The starting design was a 126-residue nanobody against an archaeal cytidylate kinase, and the modelling could not place it on that target with any confidence. All structures and binding effects described here were computed, not measured. Numbering runs sequentially along each chain and follows no antibody scheme.

Target sequence: MIITLTGDLGSGKSTVAKLLSEKLRYKFYSTGSIFRKIAQEEGFSLEEFTKKAETDPGIDQKIDDYQVSIGKTEDGFVLEGRLGFHFIPGSVKVCLRVSGDEAARRIMNDHRVDEKYDSLEEAKEHIEMRRKSEEERYKRLYNIDLEDDSQFDLVINTTKLSIGKVTEKIIKYIEKIKK

Starting nanobody: QVQLQESGGGLVQAGGSLRLSCAASGSTDSILAMGWYRQAPGKEREFVAGIGVNGRTKYADSVKGRFTISRDNAKNTVYLQMNSLKPEDTAVYYCAVPPDGYISGLGTRPDRYAYWGQGTQVTVSS

Predicted structure:
Amino acid sequence: MIITLTGDLGSGKSTVAKLLSEKLRYKFYSTGSIFRKIAQEEGFSLEEFTKKAETDPGIDQKIDDYQVSIGKTEDGFVLEGRLGFHFIPGSVKVCLRVSGDEAARRIMNDHRVDEKYDSLEEAKEHIEMRRKSEEERYKRLYNIDLEDDSQFDLVINTTKLSIGKVTEKIIKYIEKIKK
Amino acid sequence: QVQLQESGGGLVQAGGSLRLSCAASGSTDSILAMGWYRQAPGKEREFVAGIGVNGRTKYADSVKGRFTISRDNAKNTVYLQMNSLKPEDTAVYYCAVPPDGYISGLGTRPDRYAYWGQGTQVTVSS
Repeated sequence: MIITLTGDLGSGKSTVAKLLSEKLRYKFYSTGSIFRKIAQEEGFSLEEFTKKAETDPGIDQKIDDYQVSIGKTEDGFVLEGRLGFHFIPGSVKVCLRVSGDEAARRIMNDHRVDEKYDSLEEAKEHIEMRRKSEEERYKRLYNIDLEDDSQFDLVINTTKLSIGKVTEKIIKYIEKIKK
Repeated sequence: QVQLQESGGGLVQAGGSLRLSCAASGSTDSILAMGWYRQAPGKEREFVAGIGVNGRTKYADSVKGRFTISRDNAKNTVYLQMNSLKPEDTAVYYCAVPPDGYISGLGTRPDRYAYWGQGTQVTVSS
């Protein structure tokens, strides 16, 4: 079984995907880990490859192609990424949603985020700008509307749920469909 | 369980405005979306507008630019501001919420909804 996990900024998708892969004893992929792996295979440091990606649209294509390839050749993994469900159409497609207020609170409290915001309202504005920018880009490049929940097998509102409870709901769903 | 209460319907002249409200109560924490549907006499119930938990909105083509859906998270209330009303907007307007833990509240199909309000009449004269 292949599970793809996407969702709103601040939904906890990366943390849920890691915990889910651990509980299922599946491999874990992310678009970030794929990027780092391609950089290593091509002989670049991560810093060098990041700068190269700013001017080379072929690097996005390599990340896309990598996702398609593992979807055809591998099994028993969780892929965390915005468009994993599109590149691996045979996957079980999970989407995590969150309210704008809660997303902003989670991002302001996340010490792993380089971006620092002075207020909850500033964080909300930046999340909305990022969402709008991504929506426009994905519509143009792939004709995808990330807000169309009909594309997914399971959609979870995470606003009032812990990481553990979200992961439990996904596992219960997976157990149900294996019948 | 989710309970939905619509309000704000009434009689209005063509070109006028109304604001519909839908208050949700009960088990509201898992709501993915809230939608507005309408049913005119002798017609099937049709999608009007929807709003997701993340603030994303959808509109039927017949109401784009005239109607605006919004949400007050503090009150668990969704609003439908209806401007430039036409006689063909005359219908019973229903608020709806999709089932918990399953697919899509921004879908347009009414069979994807589990909880419905009683409806509020909107009548646009002349």

## Candidate 1: Y102R

The first change was Y to R at position 102 in CDR3, where the tyrosine had no contacts that could be trusted. Under this change, predicted affinity moved sharply upward, and the candidate became the running best.

The arginine hydrogen-bonded to the backbone of target D149, F152 and D153 and lay against D149. A flexible side chain with several hydrogen-bond donors probably suited this loop better than a rigid ring.

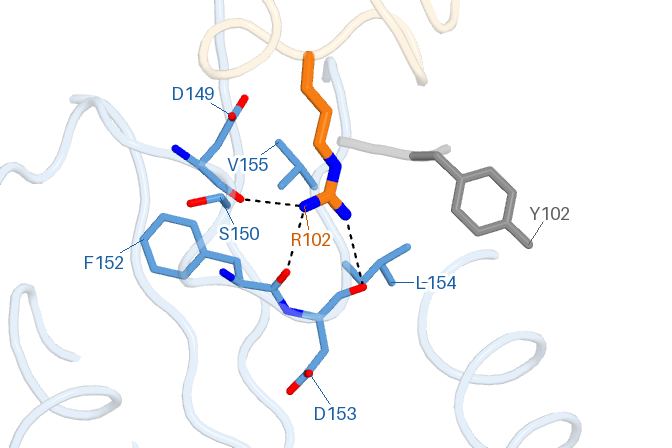
Y to R at position 102, with the old side chain (gray) overlaid on the new pose, the new one in orange, and target residues including D149, F152 and D153 in blue. These views use one predicted model apiece and draw its polar contacts as dashes; the text goes by what most predictions agree on, which may be fewer bonds.

## Candidate 2: L32K

In CDR1, L to K at position 32 replaced a leucine that rested against target R97, V155 and N157. The computed verdict was greatly reduced binding, so leucine stayed.

No reliable pose remained. Lysine may have been a poor fit because it brought a positive charge toward target R97 and the nonpolar V155.

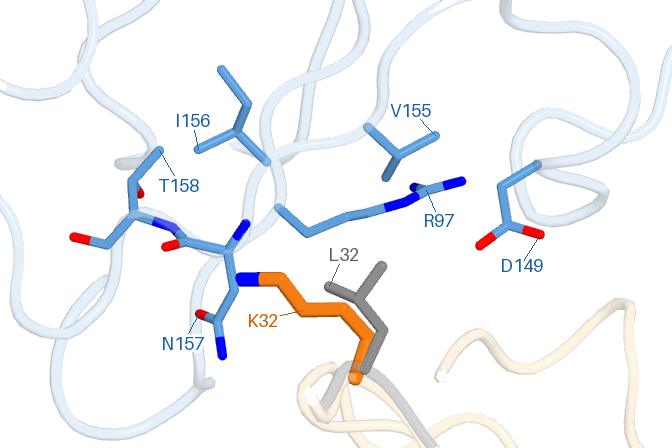
L to K at position 32, overlaid on the earlier pose beside target R97, V155 and N157.

## Candidate 3: R102N

R to N at position 102 shortened the side chain that reached the backbone of target D149, F152 and D153. With asparagine introduced, predicted affinity held roughly steady, and the running best kept arginine.

Asparagine retained a hydrogen bond to the backbone of target D153 and sat against F152 and D153. This suggested that polar contact with the loop mattered more than positive charge.

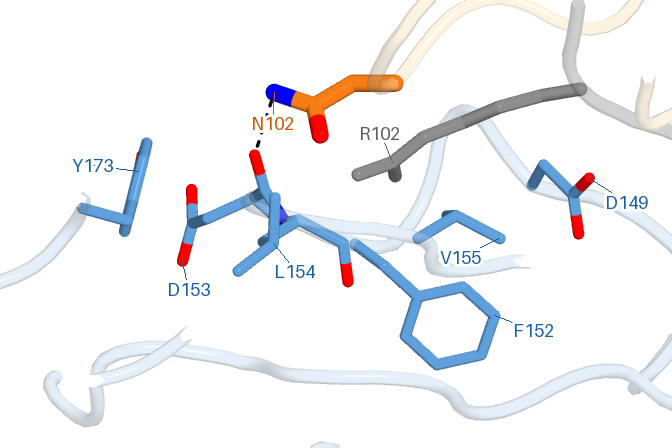
R to N at position 102, overlaid on the new pose near target D149, F152 and D153.

## Candidate 4: V53L

V to L at position 53 enlarged a CDR2 residue that touched target S99. Judged against the running best, the variant's modelled hold was far looser, and it was dropped.

The binder could no longer be placed with confidence. Leucine is one carbon larger and branches farther from the backbone, so the likeliest problem was its shape in a tight space.

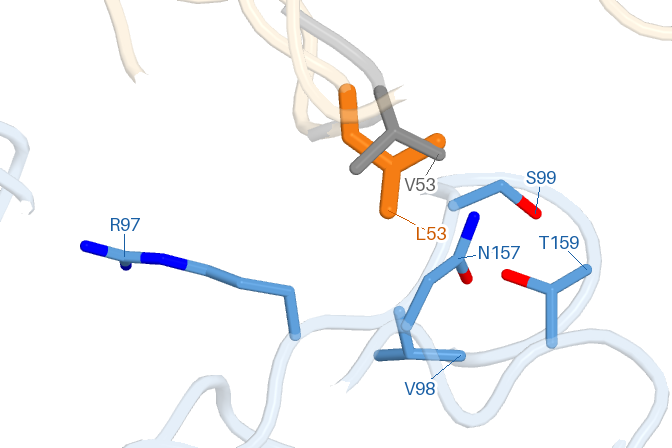
V to L at position 53, with target R97, V98, S99 and N157.

## Candidate 5: D111E

D to E at position 111 lengthened a CDR3 residue with no consistent target contact. Checked in silico, it looked like a wash, and aspartate was retained.

Glutamate found no lasting partner either. Keeping the same charge away from the interface presumably altered little.

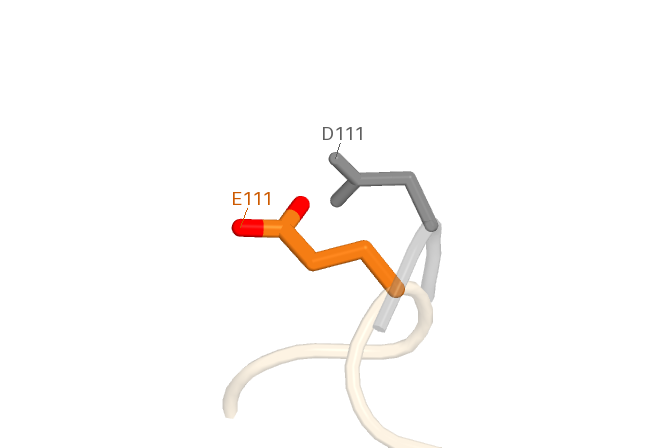
D to E at position 111, overlaid on the new pose, with no target residue near enough to draw.

## Candidate 6: L32W

L to W at position 32 put a large aromatic ring where leucine met target R97, V155 and N157. Predicted affinity moved steeply downward under this change, and the running best stood.

The model gave no dependable pose. Hydrophobic character alone was apparently insufficient, and tryptophan may have been too bulky for this spot.

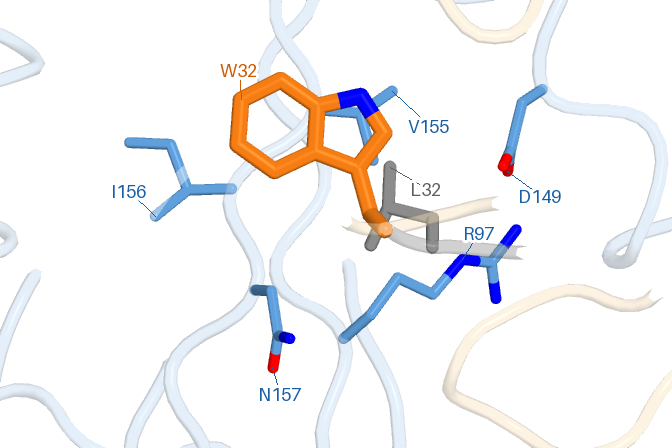
L to W at position 32, with target R97, V155 and N157.

## Candidate 7: L32P

L to P at position 32 exchanged the same leucine, lying on target R97, V155 and N157, for a small, rigid residue. The predicted verdict was reduced binding, and proline was not kept.

Proline touched only target V155, and the pose shifted, bringing binder V53 against target R97. It probably preserved some nonpolar contact while lacking leucine's reach and constraining the loop.

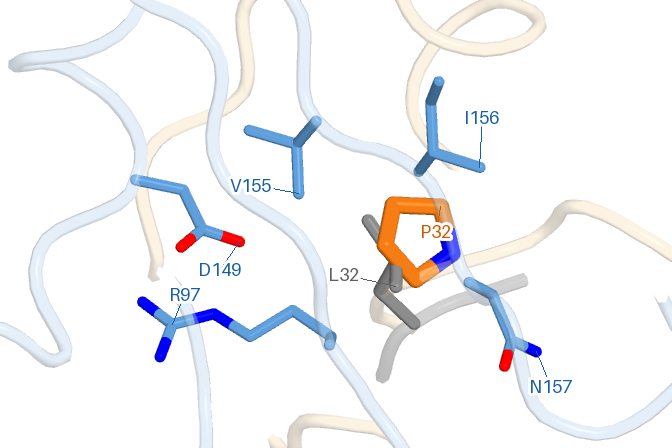
L to P at position 32, shown with target R97, V155 and N157.

## Candidate 8: I103G

I to G at position 103 removed the side chain from a CDR3 residue whose backbone hydrogen-bonded to target D149. With glycine introduced, computed affinity rose substantially, and this became the running best, with R102 carried along.

Glycine only grazed target D149, S150 and V155, but the pose moved. Binder D29 gained contact with target K160, binder L32 with target I156, and binder R56 with target R131, although R56 lost its salt bridge to target D145. Less bulk or more backbone freedom likely let the nanobody settle better.

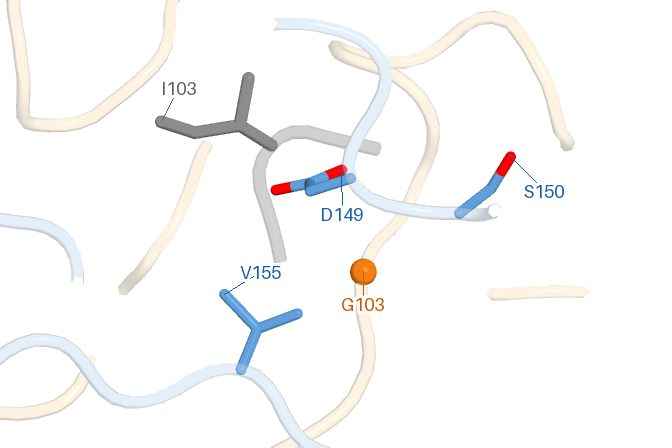
I to G at position 103, overlaid on the new pose beside target D149, S150 and V155.

## Candidate 9: R112N

R to N at position 112 replaced a CDR3 arginine that leaned on target S150 and hydrogen-bonded to its backbone. Against the running best, the predicted hold was looser, so arginine remained.

Asparagine made no steady contact. The backbones of binder S104 and G105 also lost hydrogen bonds to target D149, and binder R109 lost one to target S150. The long arginine may have held this whole stretch of CDR3 near the target loop.

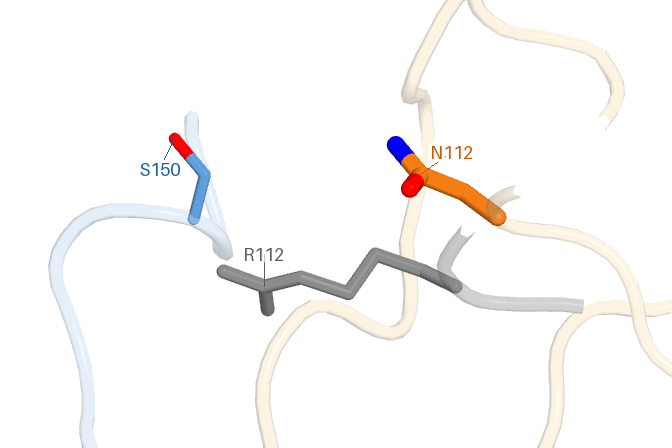
R to N at position 112, with target S150.

## Candidate 10: A33I

A to I at position 33 added bulk at a CDR1 site with no regular target contact. In silico this looked like a binder downgrade, and it was set aside.

Isoleucine just brushed target D149, while binder K58 lost its salt bridge to target D145 and binder R109 its hydrogen bond to target S150. The larger side chain possibly nudged neighbouring loops out of place.

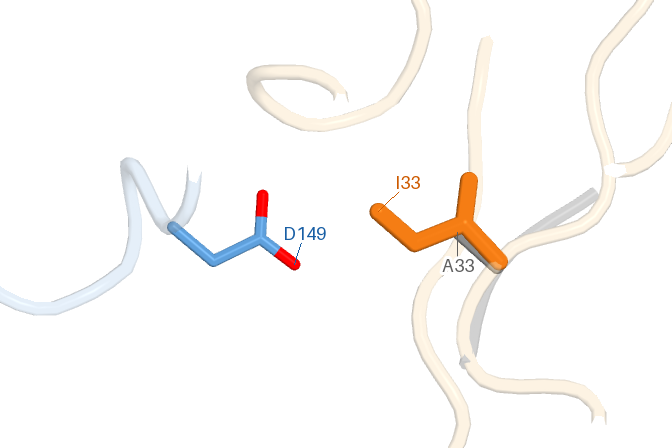
A to I at position 33, with target D149.

## Candidate 11: K58H

K to H at position 58 altered the CDR2 lysine that formed a salt bridge with target D145. Under this change, modelled affinity moved downward, and lysine stayed.

Histidine, shorter and mostly neutral, had no stable partner. Also lost were the salt bridge from binder D100 to target K169 and the backbone hydrogen bonds from binder S104 and G105 to target D149. The cost may therefore have been spread across the interface.

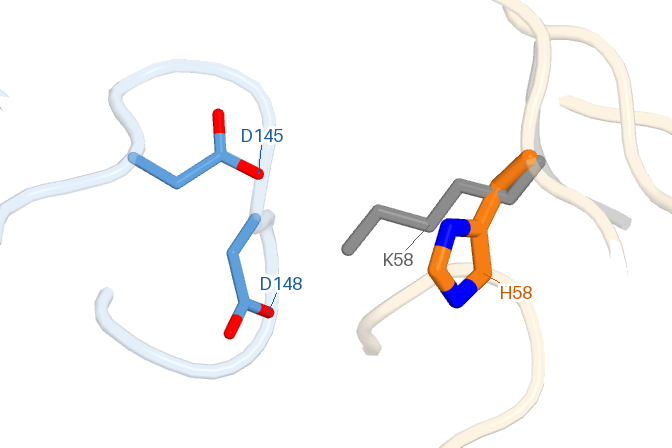
K to H at position 58, with target D145 and D148.

## Candidate 12: P98I

P to I at position 98 replaced a proline near the base of CDR3 that had no persistent target contact. The computed verdict was improved binding, and I98 joined R102 and G103 in the running best.

Isoleucine made no steady contact either, but binder D100 now lay against target I156 and N157 and hydrogen-bonded to the N157 backbone. Binder L32 lost contact with target I156, binder R56 with target R131, and binder K58 with target D145, so that salt bridge seemed dispensable here. The benefit was probably indirect, through a repositioning of CDR3.

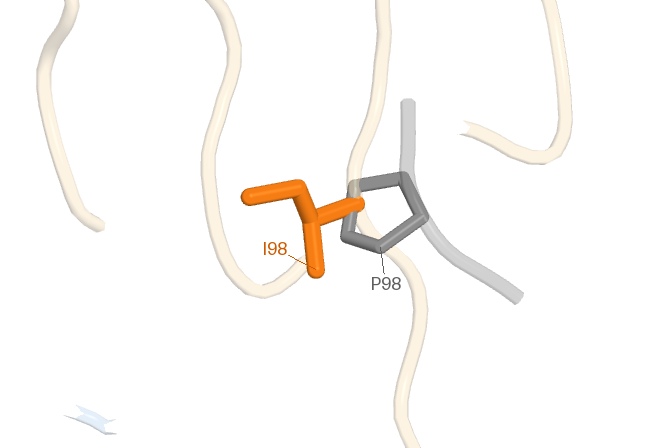
P to I at position 98, with no target residue close enough to show.

## Candidate 13: R56I

R to I at position 56 removed a CDR2 arginine that formed a salt bridge with target D149, touched E147 and hydrogen-bonded to its backbone. It also sat close to the like-charged target R97. With isoleucine introduced, predicted affinity fell sharply, and the change was discarded.

Isoleucine contacted target R131 and E147 without either polar bond, and binder V53 lost contact with target R97. Arginine's bonds apparently outweighed any repulsion from the neighbouring charge.

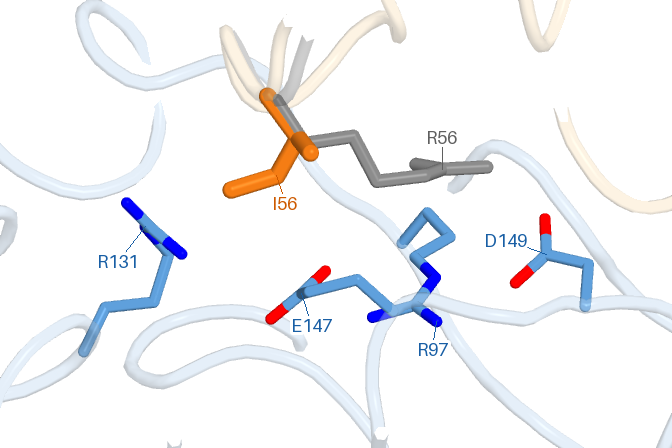
R to I at position 56, with target R97, R131, E147 and D149.

## Candidate 14: L32E

L to E at position 32 placed an acid where leucine contacted target R97, V155 and N157. Compared with the running best, the expected hold was much looser, and leucine was kept.

No trustworthy pose emerged, despite the chance to pair with target R97. Since both charges fared badly here, the likely costs were lost nonpolar contact and the partial burial of a charged group.

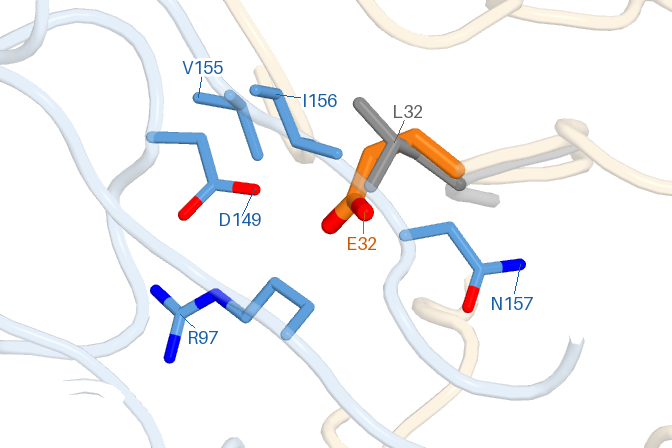
L to E at position 32, with target R97, V155 and N157.

## Candidate 15: G103I

G to I at position 103 restored the original residue where glycine now shared a backbone-to-backbone hydrogen bond with target F152. Checked in silico, it looked like a major downgrade, so glycine stayed.

Isoleucine lacked that bond and only skimmed target D149, S150, F152 and D153. This agreed with candidate 8, suggesting that a branched side chain kept the loop from its preferred fit.

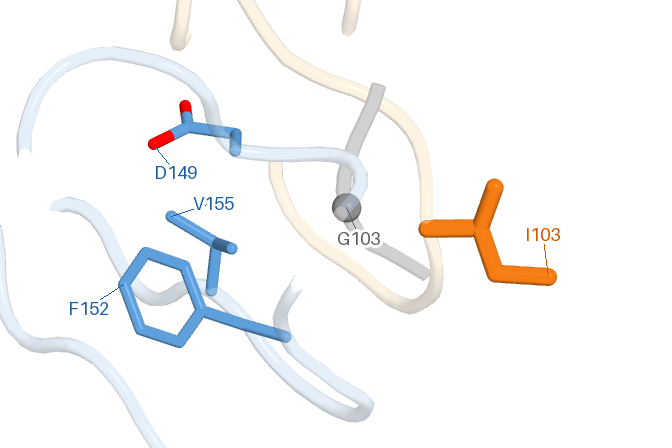
G to I at position 103, with target D149, F152 and V155.

## Candidate 16: L32S

L to S at position 32 substituted a small polar residue for the leucine spanning target R97, V155 and N157. Under this change, predicted affinity moved far downward, leaving the running best as it was.

The binder had no well-defined pose. Serine probably offered too little nonpolar surface to stand in for leucine.

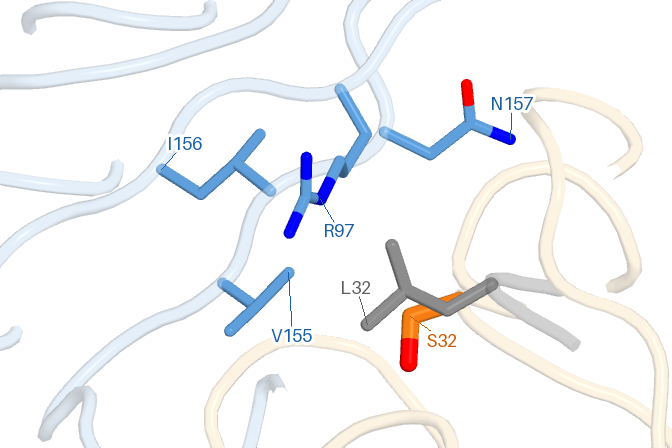
L to S at position 32, with target R97, V155 and N157.

## The resulting design

The best design overall was candidate 12, combining Y to R at position 102, I to G at position 103 and P to I at position 98. It had a confidently modelled interface and was predicted to bind far better than the start.

Final sequence: QVQLQESGGGLVQAGGSLRLSCAASGSTDSILAMGWYRQAPGKEREFVAGIGVNGRTKYADSVKGRFTISRDNAKNTVYLQMNSLKPEDTAVYYCAVIPDGRGSGLGTRPDRYAYWGQGTQVTVSS

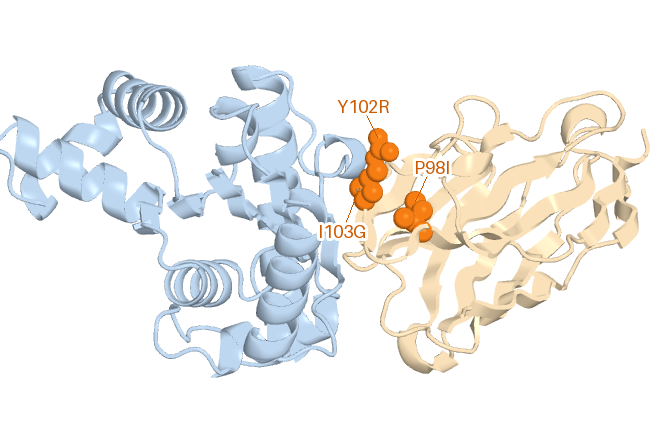
The whole final complex, with the target in pale blue, the binder in pale orange and the side chains that differ from the start as orange spheres.

## What the predictions favored

The modelled interface centred on the target strand from L154 to N157, the neighbouring R97 and the loop from E147 to D153. Backbone hydrogen bonds supplied much of it, linking binder D29 and I31 to target N157, binder G101 to target V155, and binder G103 to target F152. Binder N54 hydrogen-bonded to target D8 and E147, and binder D100 paired with target K169, though neither position was varied.

In the binder's CDR3, the predictions favored glycine at 103, a polar hydrogen-bond donor such as arginine or asparagine at 102, and isoleucine over proline at 98. In the other loops, they favored leucine's medium-sized nonpolar side chain at 32, a compact valine at 53, and arginine at 56 facing the acidic target loop. Binder K58 and R112 also beat their shorter replacements, although neither was a steady contact in the final model.

The predictions argued against charged, small or very large residues at binder position 32, extra bulk at 33, 53 or 103, and trading the polar bonds of R56 for hydrophobic contact.